# Mutating a minibinder against a DUF1934 domain-containing protein

The target was a DUF1934 domain-containing protein from Stomatobaculum.

Target sequence: MTEDVLVTISGKHLIGGESESEDVELLVPGTYRCTDEGIHEIVYEEPAEEESFGTKNTLRIDGSSMRIEKRGGCTAELCFLNSAERTRCNYRTPYGTFLIGISTSDFRVTVTENCITAELIYAMDVGDAFLKDCEMKVEVRAREGMPDEI

Starting binder sequence: SKRRRKELEDFKEFLEKVKKKAEEEGDEKLARRIEKMIKAAEKALEDPELSLKYVFQQGGFQLYFETLAYAQHNGIDISDVPILVR

The two are predicted to dock like this:
Amino acid sequence: MTEDVLVTISGKHLIGGESESEDVELLVPGTYRCTDEGIHEIVYEEPAEEESFGTKNTLRIDGSSMRIEKRGGCTAELCFLNSAERTRCNYRTPYGTFLIGISTSDFRVTVTENCITAELIYAMDVGDAFLKDCEMKVEVRAREGMPDEI
Amino acid sequence: SKRRRKELEDFKEFLEKVKKKAEEEGDEKLARRIEKMIKAAEKALEDPELSLKYVFQQGGFQLYFETLAYAQHNGIDISDVPILVR
């Protein structure tokens, strides 16, 4: 894996048990390293829209979990654990903090020399609302210079 | 599809409620930011090739969560709003 990477995050909404076609929700450059503990760590930024601050994200992937630490415009640590246990996150925004619960039912990581893929199914709850189940795919691909060539 | 159109209509209606509240409280910056997503939802309703993904790309995921927090703080129901994680 190169230090410079391309991060792709996509999701599907599981409405009535059927999935829609896969959509790309985020495609951004990032910076990769592997920690001494073997954790895949990727730093990427979500661009600011007008009159707001951007968010710096630190993505941490191992064989059993994915964590997304957000700092800047919002502040949160989202934990997707491959276990039966619901994780909790205080999601801070300029307009308030609310509690997010995350229940992850599936988790699969595939690592090759040039690509890391994490696929998972999760359910989220926000302020007592139970929200739709989703599939998420994260792809971290090796990059050198420009993403396009010949 | 019928499902896609309903989701867009429901999300647009939610955004309109939040925008109205922001205007009532004098937060014209937030109202203007939400209006971008409303216009994107209107465009997606007219163009079958567009979806909720297009709407979120116009406002960004940070604004999406800010809009949820603002709605909850002001008693606007969020139970049917689509969830995106970023």
């Amino acid at each position: 894996m190169t230090e410079d990477v391309l991060v792709t995050i996509s999701g599907k909404h599981l409405i009535g048990g059927e999935s829609e076609s896969e959509d790309v929700e985020l495609l951004v450059p990032g910076t990769y390293r592997c920690t001494d503990e073997g954790i895949h760590e990727i730093v990427y930024e979500e661009p600011a829209e007008e009159e707001s601050f951007g968010t710096k994200n630190t993505l941490r992937i191992d064989g059993s979990s994915m964590r997304i630490e957000k700092r800047g415009g919002c502040t949160a640590e989202l934990c997707f654990l491959n276990s039966a246990e619901r994780t909790r996150c205080n999601y801070r925004t300029p307009y308030g903090t609310f509690l997010i619960g995350i229940s992850t039912s599936d988790f699969r990581v595939t690592v090759t020399e040039n690509c890391i893929t994490a696929e998972l199914i999760y359910a989220m709850d926000v302020g007592d609302a139970f929200l739709k189940d989703c599939e998420m795919k994260v792809e971290v691909r090796a990059r050198e210079g420009m993403p396009d060539e010949i | 599809s019928k499902r896609r159109r309903k989701e867009l209509e429901d999300f647009k209606e939610f955004l309109e409620k939040v925008k109205k509240k922001a205007e009532e409280e004098g937060d014209e910056k937030l109202a203007r930011r939400i209006e971008k997503m409303i216009k994107a939802a209107e465009k997606a309703l007219e163009d079958p090739e567009l979806s909720l993904k297009y709407v979120f790309q116009q406002g960004g995921f940070q604004l999406y969560f800010e809009t949820l927090a603002y709605a909850q703080h002001n008693g606007i129901d969020i139970s049917d709003v689509p969830i995106l994680v970023r």

All structures and binding outcomes described here were predicted by computation, and none was measured.

## Tyr70 to Arg

Given the Tyr70 to Arg mutation, the binder was predicted to bind worse than the starting design. Tyr70, in binder helix 4, had packed against target Tyr95, whereas the arginine could not be placed reliably. Loss of the contact between the aromatic rings was a plausible but uncertain cause, and the tyrosine was kept.

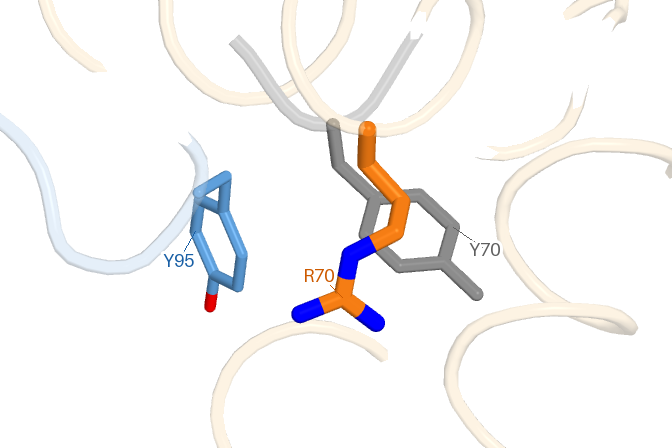
Binder Tyr70 to Arg beside target Tyr95, with the old side chain in gray, the new one in orange and the target residue in blue. The close-ups each come from a single predicted structure, whose polar contacts are dashed; the text follows the consensus of the predictions, so the two can differ.

## Val85 to Leu

The complex with the Val85 to Leu variant was predicted to be tighter than the starting one. In the binder's C-terminal loop, valine had touched target Phe80 and Tyr122. Leucine kept both, reached target Leu78, Ile102 and Met124, and made a backbone hydrogen bond to Tyr122, while helix 4 gained contacts with target Gly96 and Phe98. The longer side chain probably filled this hydrophobic site more fully. Leu85 was carried forward.

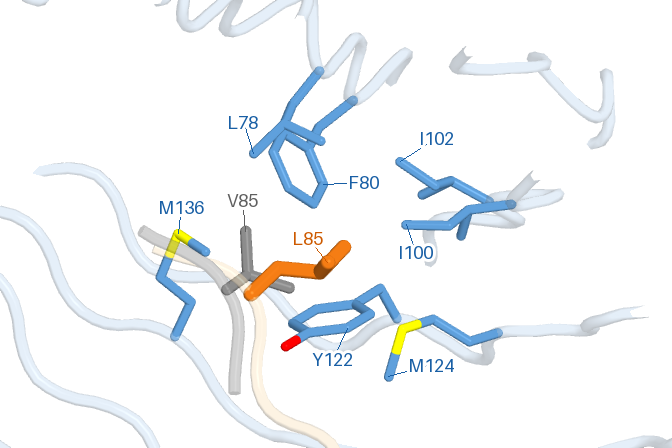
Binder Val85 to Leu among target Leu78, Phe80, Ile102, Tyr122 and Met124.

## Gly60 to Asn

Changing Gly60 to Asn left the modelled binder about as sticky as the best design so far. This loop glycine had no stable contact, and asparagine only grazed target Pro47, Ala48 and Glu49, apparently too lightly to matter. Glycine stayed.

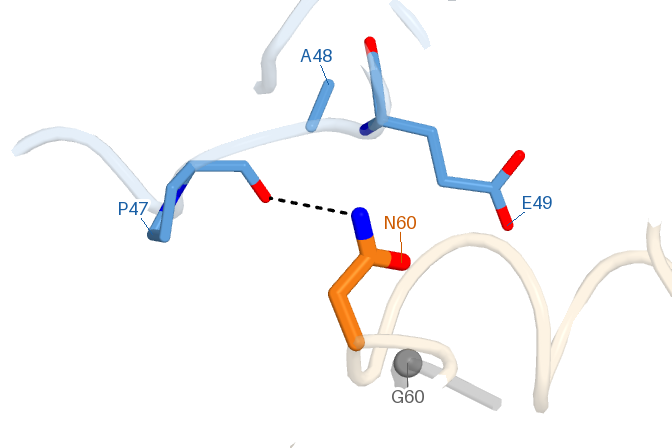
Binder Gly60 to Asn near target Pro47, Ala48 and Glu49.

## Arg86 to Asp

With Arg86 to Asp, the binder was expected to bind far worse. The terminal arginine had lain against target Leu26, formed a salt bridge with target Glu46 and hydrogen-bonded through its backbone to target Lys70. No dependable pose emerged for aspartate, so the cause was uncertain, but a short acidic side chain could not supply that salt bridge and might be repelled by Glu46. The mutation was dropped.

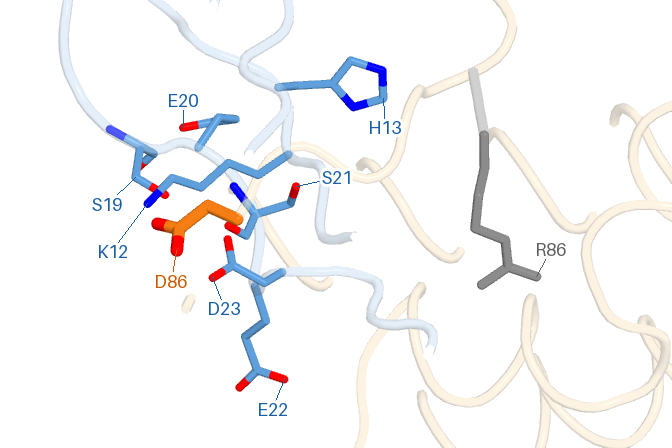
Binder Arg86 to Asp, laid onto the earlier design's pose, with target Lys12, His13 and Ser19 through Asp23.

## Lys53 to Arg and Arg86 to Phe

The variant combining Lys53 to Arg and Arg86 to Phe formed a tighter predicted complex than the best design so far. In helix 3, Lys53 had only brushed target Glu22, Asp23 and Val24, whereas arginine packed against target Glu25 and formed a salt bridge with it. Phe86 gave up the bridge to target Glu46 but added packing on target Ile9, Ser10 and Val24, keeping the Leu26 and Lys70 contacts.

Elsewhere, binder Phe61 and Ile78 gained hydrophobic contacts, while helix 2 lost contacts with target Glu50 and Glu51. Either the new charge pair or the nonpolar terminus could have helped, and this variant did not separate them. Both were carried forward.

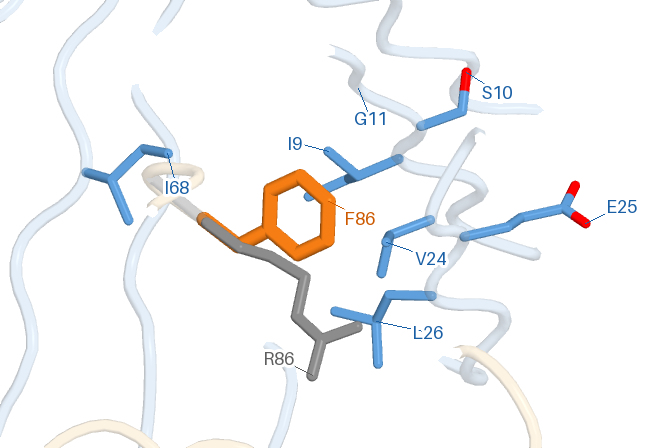
Binder Arg86 to Phe with target Ile9, Ser10, Val24 and Leu26.

## Glu66 to Tyr

A binder given Glu66 to Tyr was predicted to bind worse. The helix 4 glutamate had rested on target Pro94 and Tyr95. Tyrosine retained these, added target Cys74 and Thr93, and hydrogen-bonded to the backbone of target Gly73. However, binder Gln62 lost its packing on Gly73 and Cys74, suggesting that the ring gained its contacts at a neighbor's expense. Glu66 was retained.

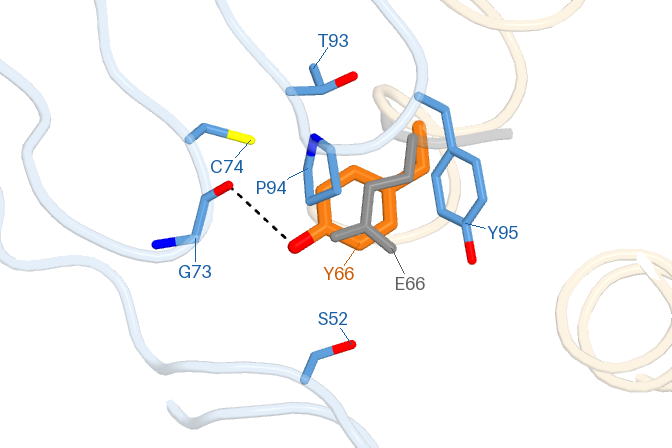
Binder Glu66 to Tyr with target Gly73, Cys74, Thr93, Pro94 and Tyr95.

## Leu30 to Phe

The Leu30 to Phe complex was computed to be about as tight as that of the best design so far. Both side chains packed from helix 2 onto target Tyr95, and gains elsewhere came with losses. Leucine seemed to offer enough nonpolar surface already, and it stayed.

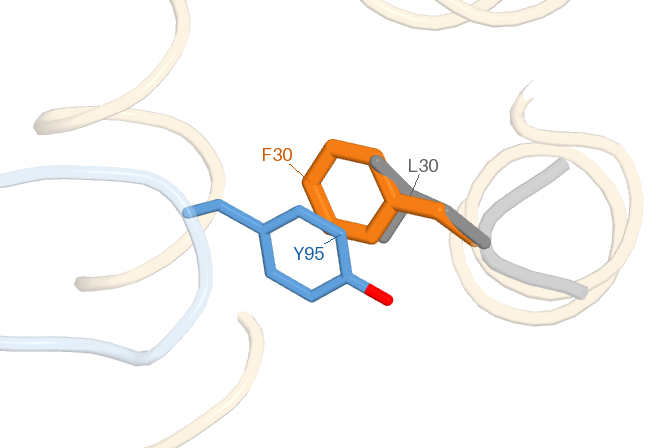
Binder Leu30 to Phe beside target Tyr95.

## Tyr70 to Ala

Mutating Tyr70 to Ala made the binder less sticky in the prediction. Alanine scarcely reached target Tyr95, on which the tyrosine had packed, and binder Arg53, Gln62 and Phe86 also lost some packing. Together with the arginine variant, this suggested that the position benefited from an aromatic ring. Tyr70 was again kept.

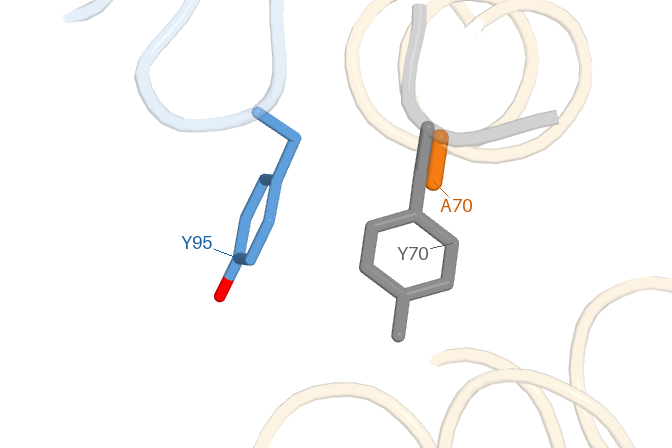
Binder Tyr70 to Ala beside target Tyr95.

## Leu84 to Tyr

Given Leu84 to Tyr, the binder was expected to bind much as before. The loop leucine had contacted target Gly11, Lys12, His13 and Val24, and tyrosine covered the same patch except for Lys12. The larger ring found no new partner and was not adopted.

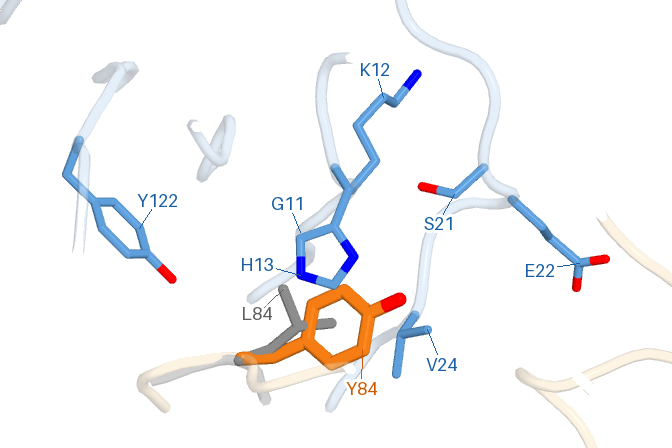
Binder Leu84 to Tyr with target Gly11, Lys12, His13 and Val24.

## Leu85 to Tyr

The Leu85 to Tyr variant was predicted to bind less tightly than the best design so far. Leucine had nestled among target Leu78, Phe80, Ile100, Ile102, Tyr122 and Met124. Tyrosine instead lay against target Ser10, Gly11, Lys12, Val24 and Met136, taking over some partners of binder Leu84. Its new hydrogen bonds to the target backbone apparently did not repay the lost hydrophobic packing, so Leu85 remained.

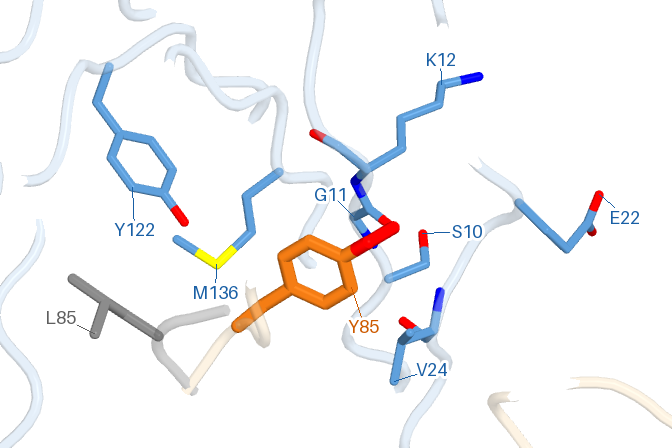
Binder Leu85 to Tyr with target Ser10, Gly11, Lys12, Val24 and Met136.

## Phe65 to Ala

Changing Phe65 to Ala rendered the modelled binder stickier. The helix 4 phenylalanine had packed on target Tyr91 and Phe98, while alanine touched only Tyr91, and binder Ile83 and Leu85 also lost some packing. In exchange, binder Asp27 hydrogen-bonded to target Tyr95, Arg53 formed a salt bridge with target Asp23, and Phe61 reached target Glu25. The local contacts did not explain the gain, though removing bulk may have let the binder settle differently. Ala65 was carried forward.

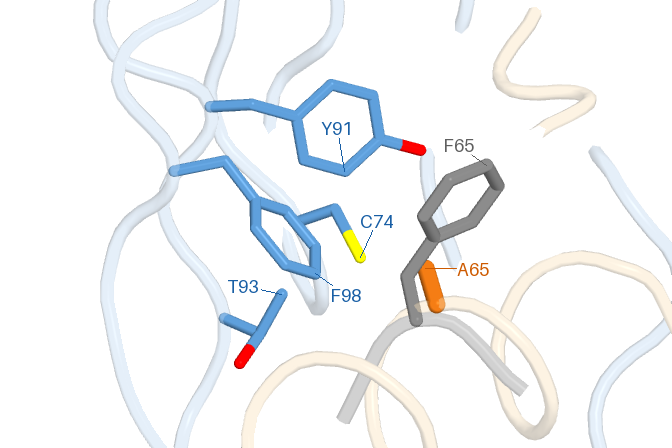
Binder Phe65 to Ala with target Cys74, Tyr91, Thr93 and Phe98.

## Ala22 to Leu

With Ala22 to Leu, the binder was predicted to bind about equally well. Neither residue at this helix 1 position made lasting contact with the target, so the added hydrophobic surface presumably had nothing to engage. Alanine was kept.

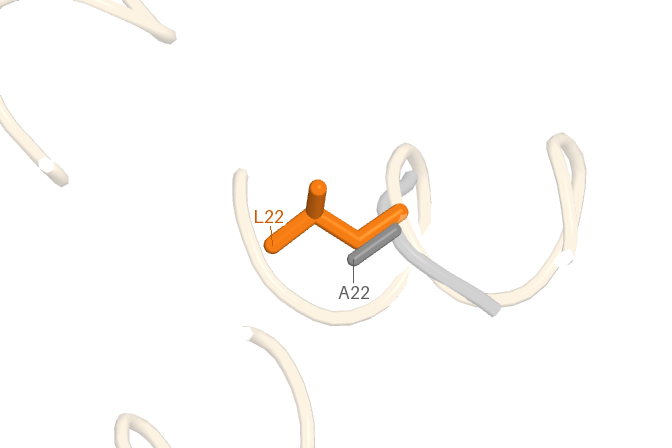
Binder Ala22 to Leu, with no target residue close enough to be drawn.

## Ser51 to Lys

The Ser51 to Lys complex was about as tight, by computation, as that of the best design so far. Both loop residues packed against target Glu22, which binder Leu52 now touched as well. Despite the opposite charges, lysine formed no salt bridge there, and serine stayed.

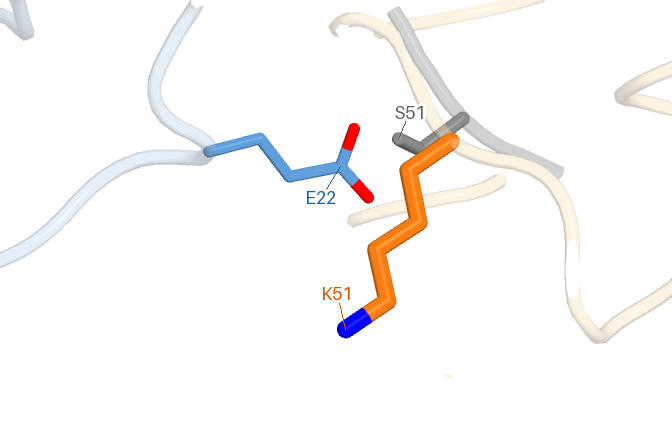
Binder Ser51 to Lys beside target Glu22.

## Phe86 to Leu

Mutating Phe86 to Leu left predicted stickiness essentially unchanged. Phenylalanine had contacted target Ile9, Val24 and Met136. Leucine packed only on Met136, but kept the backbone hydrogen bond to target Lys70 and added another to target Tyr91. The terminus seemed to accept either hydrophobic residue, and Phe86 remained.

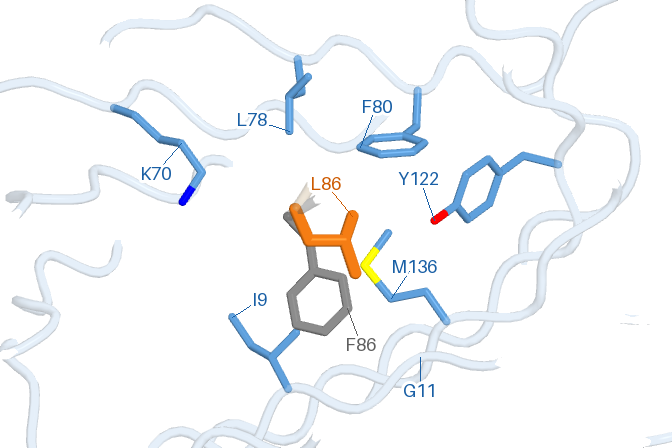
Binder Phe86 to Leu with target Ile9, Lys70 and Met136.

## Gln72 to Leu

Given Gln72 to Leu, the binder was expected to bind better. Glutamine in helix 4 had leaned on target Phe98, and leucine reached target Val126 too. Binder Ile78 and Ile83 gained packing on target Val126 and Met124, respectively, although some other contacts disappeared. A nonpolar side chain probably suited this hydrophobic patch better than an amide did. Leu72 was carried forward.

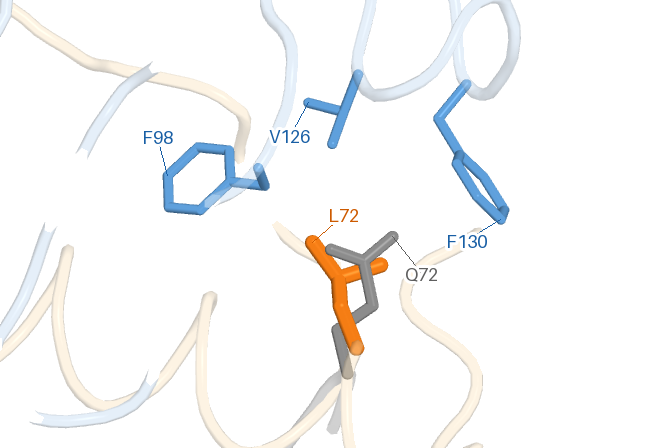
Binder Gln72 to Leu with target Phe98, Val126 and Phe130.

## Ala69 to Phe

The Ala69 to Phe complex was predicted to be far weaker than that of the best design so far. Alanine in helix 4 had fitted against target Thr93, Gly96 and Phe98. The ring reached target Tyr91 and Ile100 but left Gly96, and binder Leu68 lost its contact with Phe98. The bulk may have disturbed a closely seated helix, although the contacts alone did not account for so large a loss. Ala69 was kept.

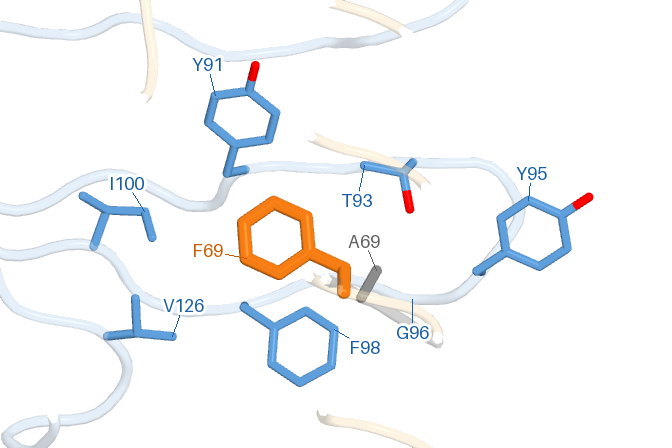
Binder Ala69 to Phe with target Tyr91, Thr93, Gly96, Phe98 and Ile100.

## Arg53 to Asn

Changing Arg53 to Asn made the modelled binder neither clearly more nor less sticky. Arginine had formed salt bridges with target Asp23 and Glu25. Asparagine lost these but stayed against target Val24 and hydrogen-bonded to the Glu25 backbone, as did binder Gln57. Such bonds apparently could substitute for the charge pairs. Arg53 was retained.

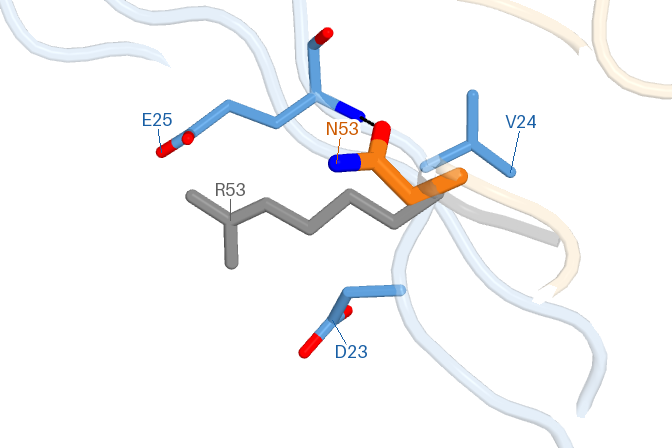
Binder Arg53 to Asn with target Asp23, Val24 and Glu25.

## Leu85 to Tyr, revisited

When the binder carrying Ala65 and Leu72 was given Leu85 to Tyr, it was predicted to bind worse. Leucine now lay against target Tyr91, Phe98, Ile100 and Met124, whereas tyrosine touched only target Val24. Binder Phe86 gained contacts with target Leu78 and Met124, seemingly without making up the loss. As before, tyrosine appeared ill suited to leucine's hydrophobic site, and it was discarded.

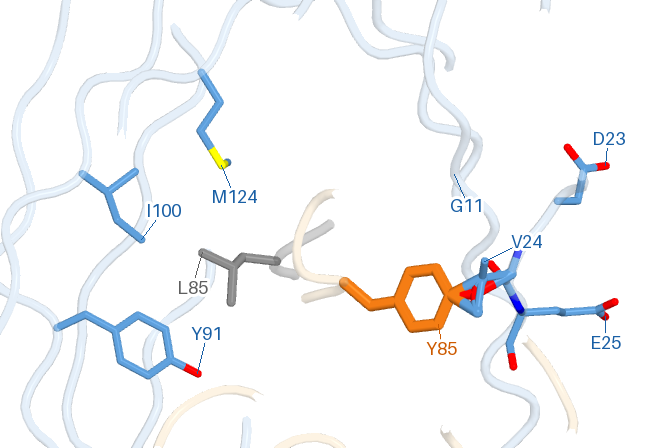
Binder Leu85 to Tyr with target Val24, Tyr91, Ile100 and Met124.

## Arg3 to Val

The Arg3 to Val variant was computed to bind about as tightly as the best design so far. Arginine in helix 1 had packed on target Ile15, while valine merely skimmed target Ile15, Glu20 and Ser21. That packing probably contributed little, and the mutation was not adopted.

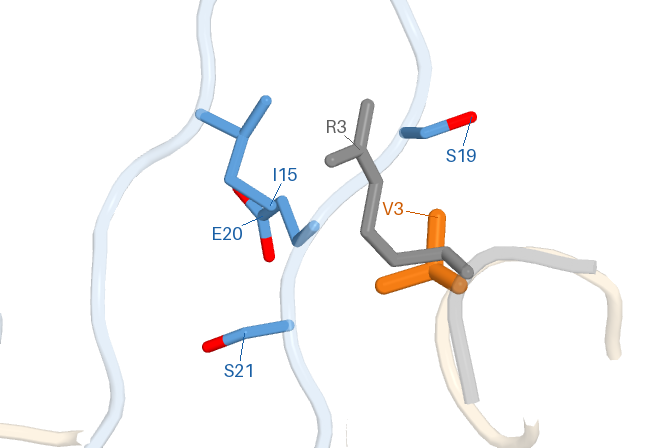
Binder Arg3 to Val near target Ile15, Glu20 and Ser21.

## The final design and the target's preferences

The best design overall combined Lys53 to Arg, Phe65 to Ala, Gln72 to Leu, Val85 to Leu and Arg86 to Phe. It was predicted to bind far better than the starting design, and its interface was modelled with confidence.

Final binder sequence: SKRRRKELEDFKEFLEKVKKKAEEEGDEKLARRIEKMIKAAEKALEDPELSLRYVFQQGGFQLYAETLAYALHNGIDISDVPILLF

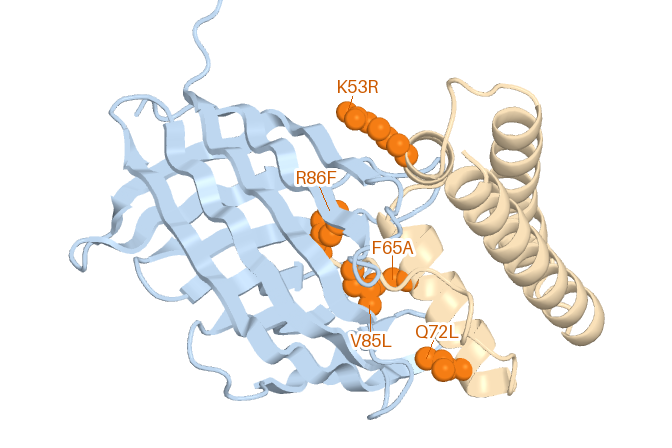
The whole final complex, with the target in pale blue, the binder in pale orange and the side chains that differ from the start as orange spheres.

The predictions favored an interface carried mainly by the binder's helix 4 and C-terminal loop. Along the helix, they preferred small residues at positions 65 and 69, facing target Tyr91, Thr93 and Phe98, where alanine outperformed phenylalanine at both. They also favored an aromatic ring at 70 against target Tyr95, leucine at 72 against target Phe98 and Val126, and glutamate over tyrosine at 66.

In the loop, the predictions favored leucine at 85, reaching the hydrophobic surface around target Met124, over either valine or tyrosine. Position 86 accepted phenylalanine or leucine, although their advantage over arginine was never tested alone. In helix 3, position 53 could meet the target around Glu25 with either salt bridges or a hydrogen bond to the backbone. The mutations tried at binder positions 3, 22, 30, 51, 60 and 84 made little difference.

The choices most strongly disfavored were aspartate at 86 and a bulky ring at 69. More broadly, the predictions favored nonpolar side chains sized to their sites, and counted against large rings that gained contacts while costing neighboring residues theirs.